The binder, a nanobody, covers a mostly helical surface of a RidA family protein from Nocardioides, where small alanine side chains lie among charged ones. Every pose and outcome here comes from structure prediction rather than measurement.

Target: MEKKAFGPASPAPYSGGVISGDLVFVSGQVGKDPESGETAESVADQTAAALENLKAVLADAGLDLGDVVKTTVFLTDVTTIDEMNAVYRAAFPEPLPCRSTIGVAGLPAPEFKVEIEAVARARS

Starting nanobody: QVQLVESGGGLVQAGGSLRLSCTASGYTGIPKLMAWYRQAPGKERELVAAILSDGYTLYADSVKGRFTISRDNTKNTVSLQMDSLKPEDTAVYYCNALVYDESRKKFLFFWGQGTQVTVSS

Numbering runs sequentially along each chain, not by an antibody scheme. All mutations are in the binder.

## Trial 1: Y56E

Y56, in CDR2, packs against target R89. Y56E scores below the starting design and has no reliable pose. Glutamate could pair with arginine, but its charge apparently cannot stand in for tyrosine's broad side chain.

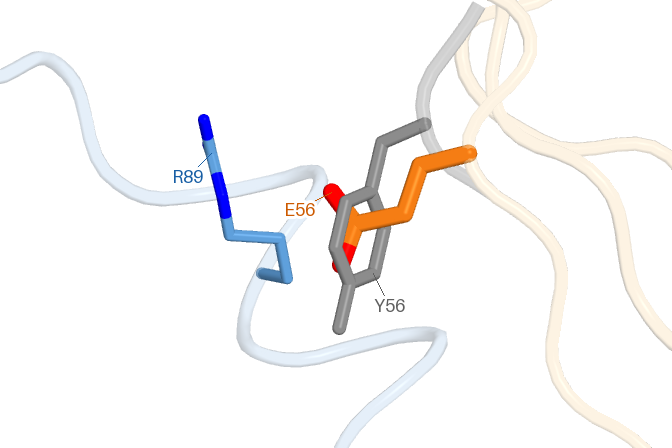
Y56E beside target R89, with the old side chain gray, the new one orange and target residues blue. Throughout, dashed lines are the polar contacts of just the one model drawn; a bond that most other predictions lack is treated as absent in the text.

## Trial 2: K32W

K32, in CDR1, rests on target A90. The K32W variant underperforms the starting design in silico. Its placement is uncertain; a rigid indole may not fit where a flexible lysine does.

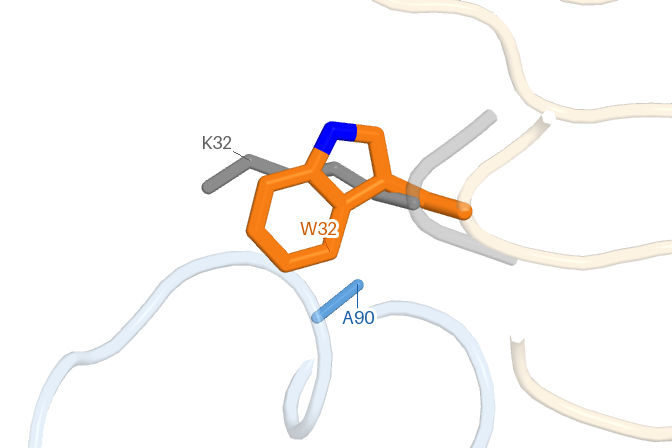
K32W with target A90.

## Trial 3: Y56N

Y56N puts a small amide in place of the ring lying on target R89. It scores below the starting design. No dependable pose emerges, and asparagine probably offers the arginine too little surface.

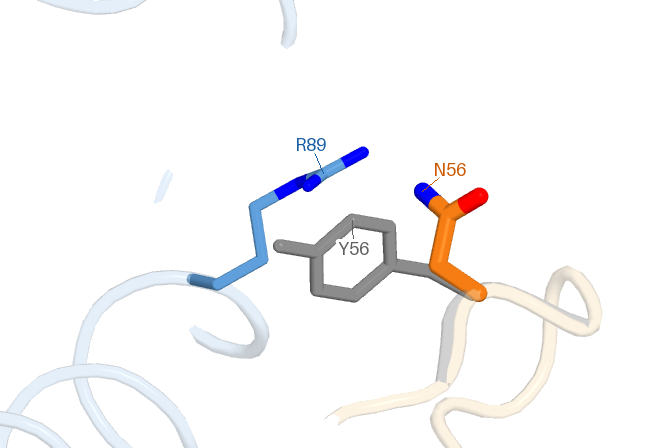
Y56N laid onto the earlier design's pose, with target R89.

## Trial 4: K105R

K105, in CDR3, has no steady contact with the target. K105R scores far above the starting design and becomes the running best.

The arginine only grazes target E52, but contacts shift elsewhere. Binder L98 meets target V87, binder Y100 meets target K55, and binder D54 nears the like-charged target E94. Binder L33 leaves target V87, binder L47 leaves target E83, and binder W111 loses its hydrogen bond to target D45. The gain may reflect this resettling more than any bond from the arginine.

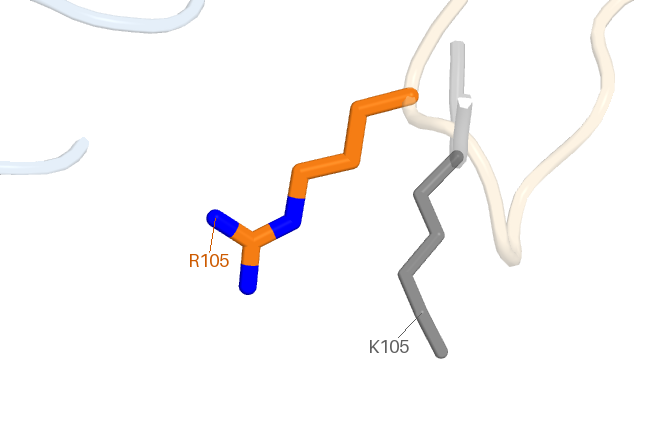
K105R, with no target residue close enough to draw.

## Trial 5: Y100Q+F107D

In CDR3, Y100 lies against target K55, while F107 covers target A48, E52 and A91 and makes a backbone hydrogen bond to that glutamate. Y100Q+F107D underperforms the running best in silico.

Q100 finds no steady partner. D107 keeps the backbone bond and forms a salt bridge with target K55, but sits near the negative target E52 and gives up the ring's packing. Lost aromatic surface is a plausible cost, though neither mutation can be blamed alone.

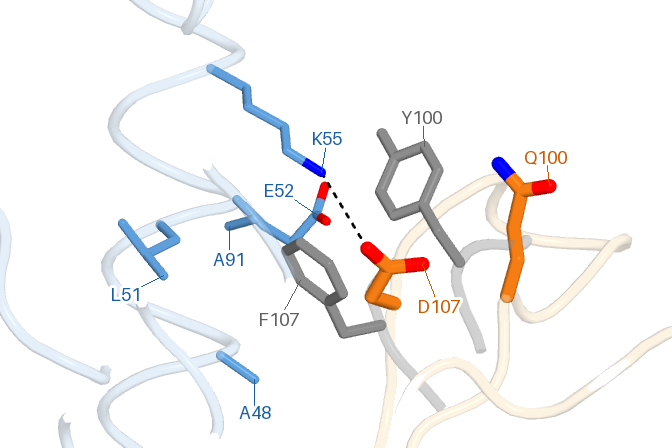
Y100Q+F107D with target A48, L51, E52, K55 and A91.

## Trial 6: V99L

V99, in CDR3, makes no steady target contact. With V99L, the design scores far below the running best. Leucine makes none either, and binder K32 slips off target A90; these contacts do little to explain so large a drop.

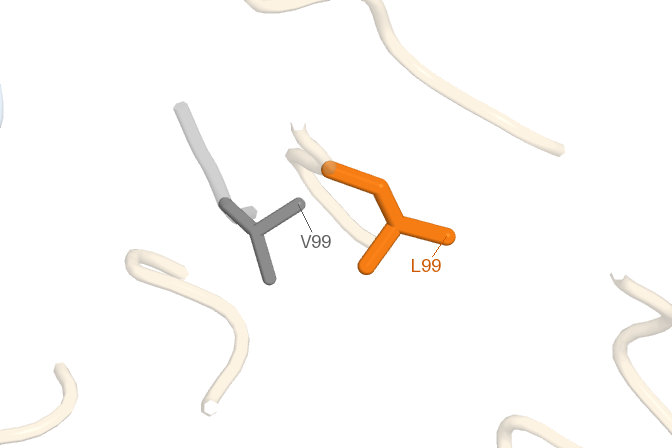
V99L, with no target residue near enough to show.

## Trial 7: Y56F

Y56F removes only the hydroxyl from the ring on target R89. The variant falls far below the running best and cannot be placed with confidence. A ring alone seems insufficient, so the hydroxyl may matter, although no hydrogen bond from it to the target is seen.

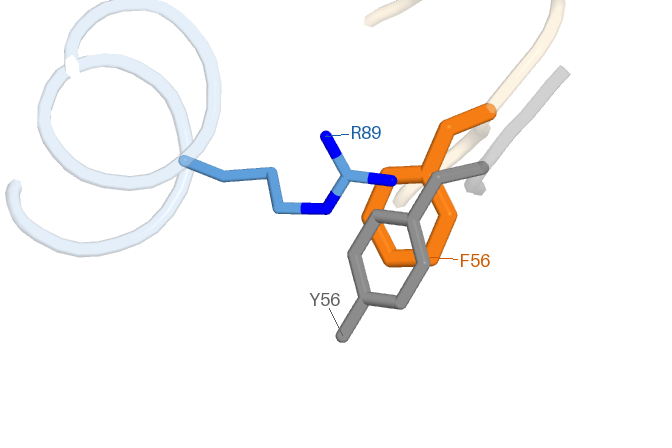
Y56F with target R89.

## Trial 8: L52H+D54W

In CDR2, L52 packs against target R89 and A90, and D54 forms a salt bridge with that arginine while lying near target E94. L52H+D54W underperforms the running best by a wide margin in silico, with no trustworthy pose. Crowding or the loss of the acidic partner for the arginine could be responsible.

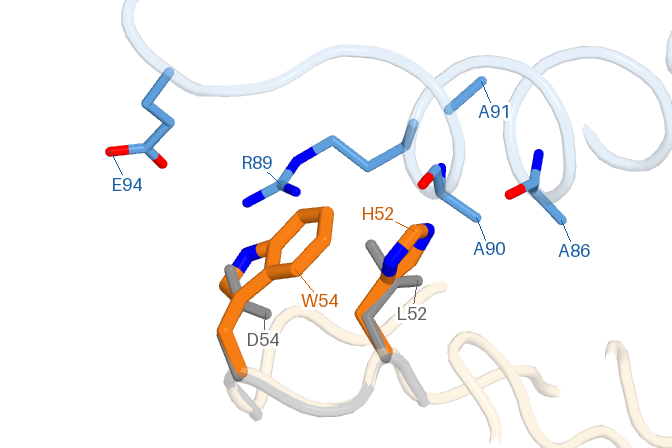
L52H+D54W laid onto the earlier design's pose, with target A86, R89, A90, A91 and E94.

## Trial 9: R105G+K106H

R105 brushes target E52, and its CDR3 neighbor K106 forms salt bridges with target D33 and E52. R105G+K106H scores far below the running best. The pose is unresolved. Removing two positive charges beside an acidic patch is a likely cause, and glycine may also loosen the loop.

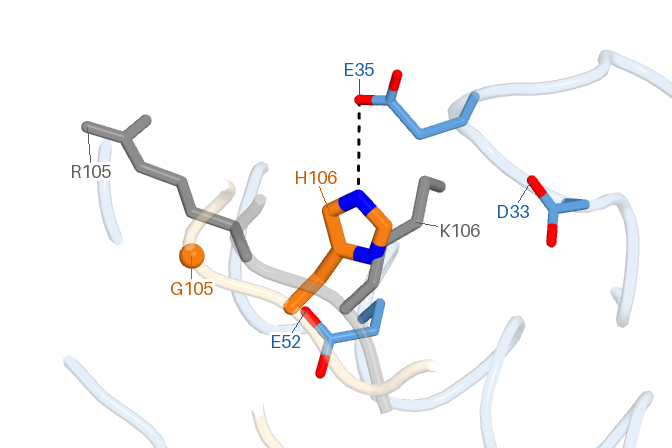
R105G+K106H with target D33, E35 and E52.

## Trial 10: P31F

P31, in CDR1, has no lasting contact with the target. P31F outperforms the running best in silico and is carried forward with K105R. Phenylalanine also stays clear of the target, and binder K32 stops packing on target A90. The contacts do not explain the gain, though replacing proline may let the loop settle differently.

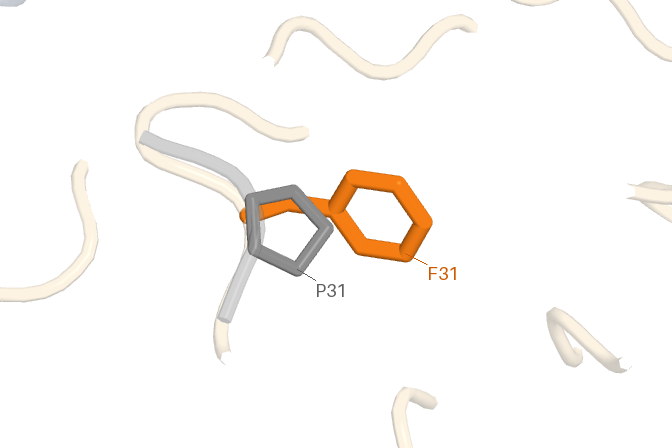
P31F, with no target residue within drawing range.

## Trial 11: Y100R

Y100R replaces the ring resting on target K55 with a positive side chain. It scores well below the running best. R100 forms a salt bridge with target E52 but lies near the positive target K55, and binder K106 loses its hold on that glutamate. The new bridge seems merely to displace an existing one while adding repulsion.

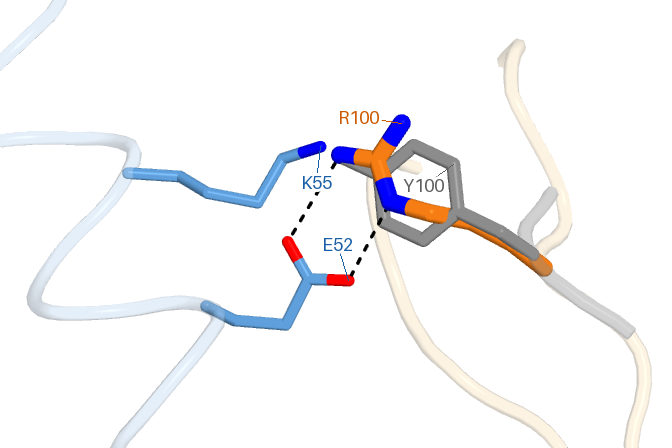
Y100R with target E52 and K55.

## Trial 12: Y59F+F109Y

Y59, in CDR2, only skims target D82, while F109, in CDR3, packs against target A44, D45, A48 and V87. In silico, Y59F+F109Y heavily underperforms the running best. F59 still skims the aspartate. Y109 gains a hydrogen bond to the backbone of target A44 but loses target V87, perhaps a poor exchange on this largely nonpolar patch.

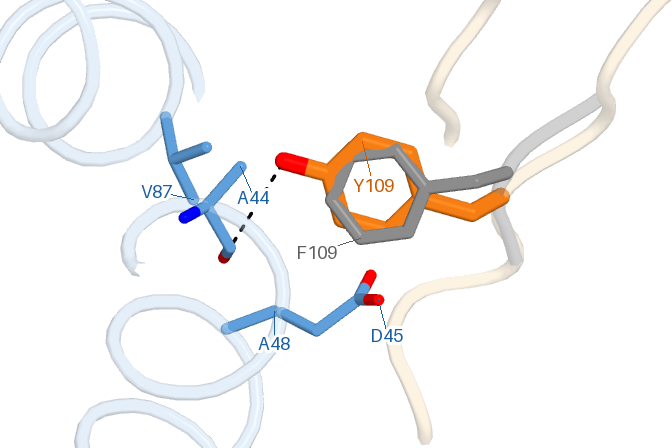
F109Y with target A44, D45, A48 and V87.

## Trial 13: F109Y

F109Y alone adds a hydroxyl to the ring covering target A44, D45, A48 and V87. The result is far below the running best, so this mutation suffices for a large drop. Here Y109 loses target A48, and binder K106 loses its salt bridge to target E52. In both tyrosine variants, the hydroxyl appears to spoil the ring's fit.

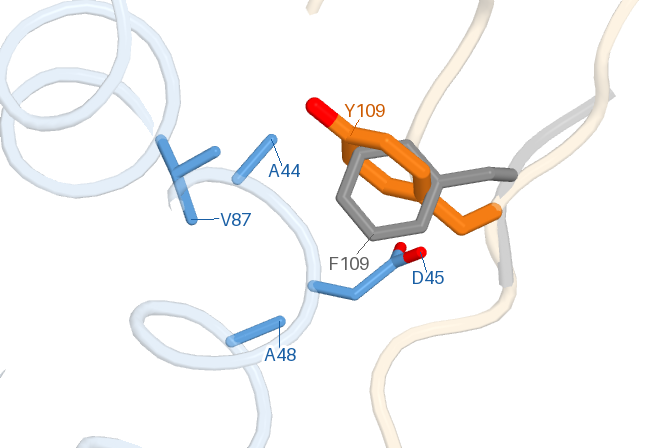
F109Y alone, with target A44, D45, A48 and V87.

## Trial 14: Y56G

Y56G removes the whole side chain that lies on target R89. This design scores below the running best. Glycine makes no steady target contact, and the lost packing probably contributes.

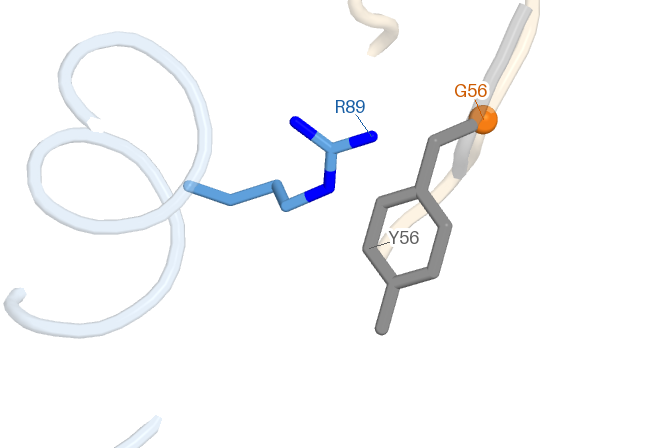
Y56G with target R89.

## Trial 15: Y56M+F109L

Y56M+F109L replaces two rings, one on target R89 and the other on the patch around target A48. The pair greatly underperforms the running best in silico. M56 still touches the arginine, but L109 reaches only target A44 and D45, losing A48 and V87. Leucine may be too small to span the patch, although the two effects cannot be separated.

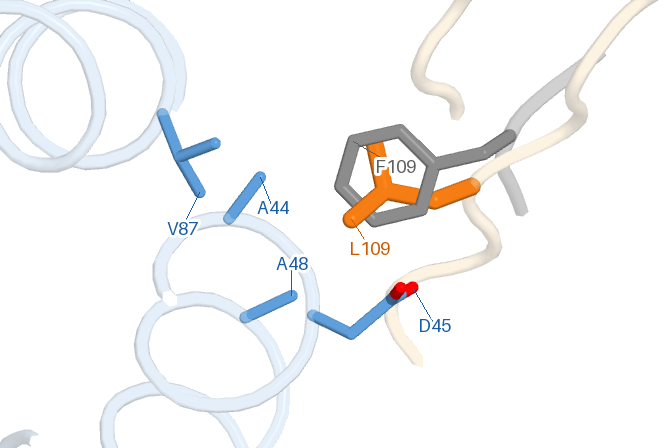
F109L with target A44, D45, A48 and V87.

## Trial 16: K32W

K32W is now made beside F31, where the lysine just brushes target A90. It scores far below the running best, again without a reliable pose. Since there is little contact to lose, tryptophan's bulk or the missing charge is the likelier problem.

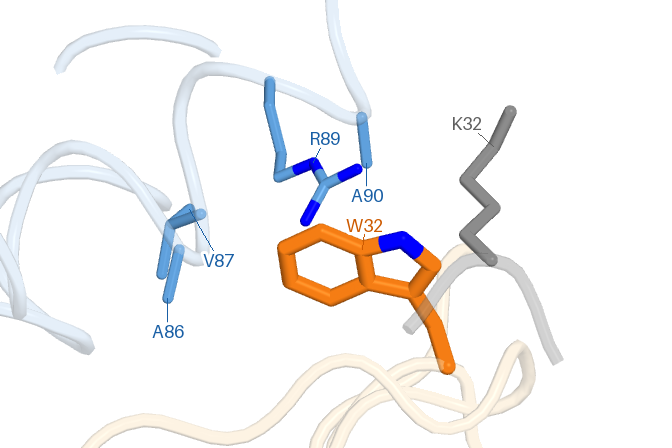
K32W with target A86, V87, R89 and A90.

## Trial 17: L52T+V99L

L52 packs against target R89 and A90, while V99 has no steady partner on the target. L52T+V99L scores above the running best, and both mutations are kept.

The smaller T52 retains both contacts, L99 makes none, and binder Y37 leaves target E83. Threonine may fit more easily beside the arginine, but it is never tried alone. V99L fared badly in trial 6, so its effect may depend on L52T or P31F.

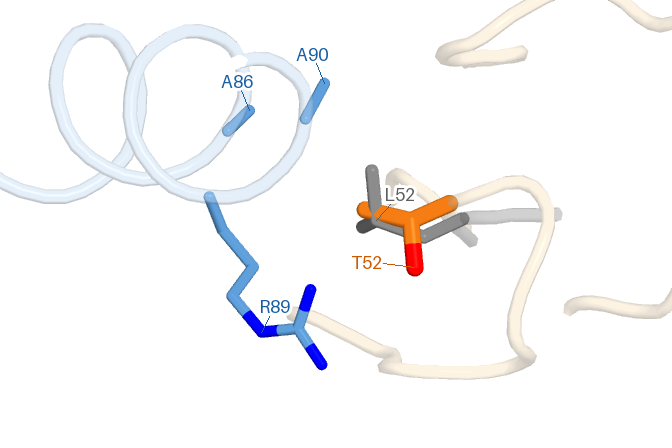
L52T with target A86, R89 and A90.

## Trial 18: L58K+K106H

L58, in CDR2, packs against target D82 and N85, and K106 bridges target D33 and E52. L58K+K106H lands far below the running best, with its pose in doubt. Histidine is shorter than lysine and mostly neutral, so it probably cannot keep both bridges, but both variants carrying it have a second mutation that could contribute.

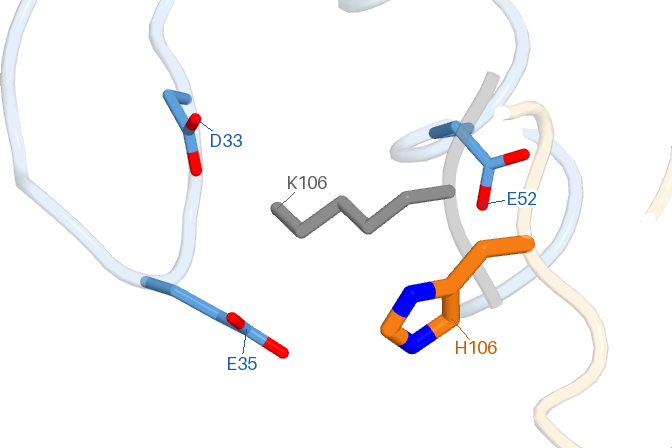
K106H with target D33, E35 and E52.

## What the target wants

The best design overall carries P31F+L52T+V99L+K105R. It scores far above the start, and its interface is predicted with confidence.

Final nanobody: QVQLVESGGGLVQAGGSLRLSCTASGYTGIFKLMAWYRQAPGKERELVAAITSDGYTLYADSVKGRFTISRDNTKNTVSLQMDSLKPEDTAVYYCNALLYDESRRKFLFFWGQGTQVTVSS

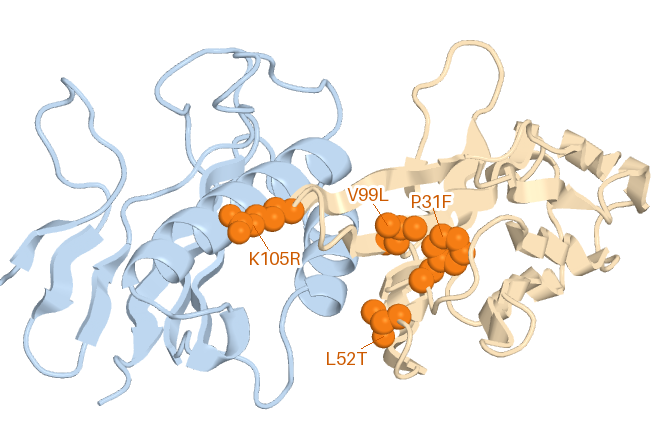
The final complex, target pale blue and binder pale orange, with side chains that differ from the start as orange spheres.

In CDR3, the predictions favor aromatic packing flanked by positive charge. Binder F109 spans target A44, D45, A48 and V87, and F107 covers target A48, E52 and A91. Binder Y100 rests on target K55, while K106 pairs with target D33 and E52. Arginine is preferred to lysine at binder position 105, despite little direct contact.

In CDR2, they favor surrounding target R89 with tyrosine at 56, aspartate at 54 and a modest side chain such as threonine at 52. Binder L33, L47 and L58 add nonpolar packing along the same target helix. Away from direct contact, phenylalanine is favored over proline at binder position 31.

The predictions argue against tryptophan at binder position 32, arginine at 100, tyrosine at 109 and every tested replacement of Y56. With less certainty, they also discourage giving up binder D54, K106 or F107. On this surface, a new salt bridge or hydrogen bond does not appear to repay lost aromatic packing.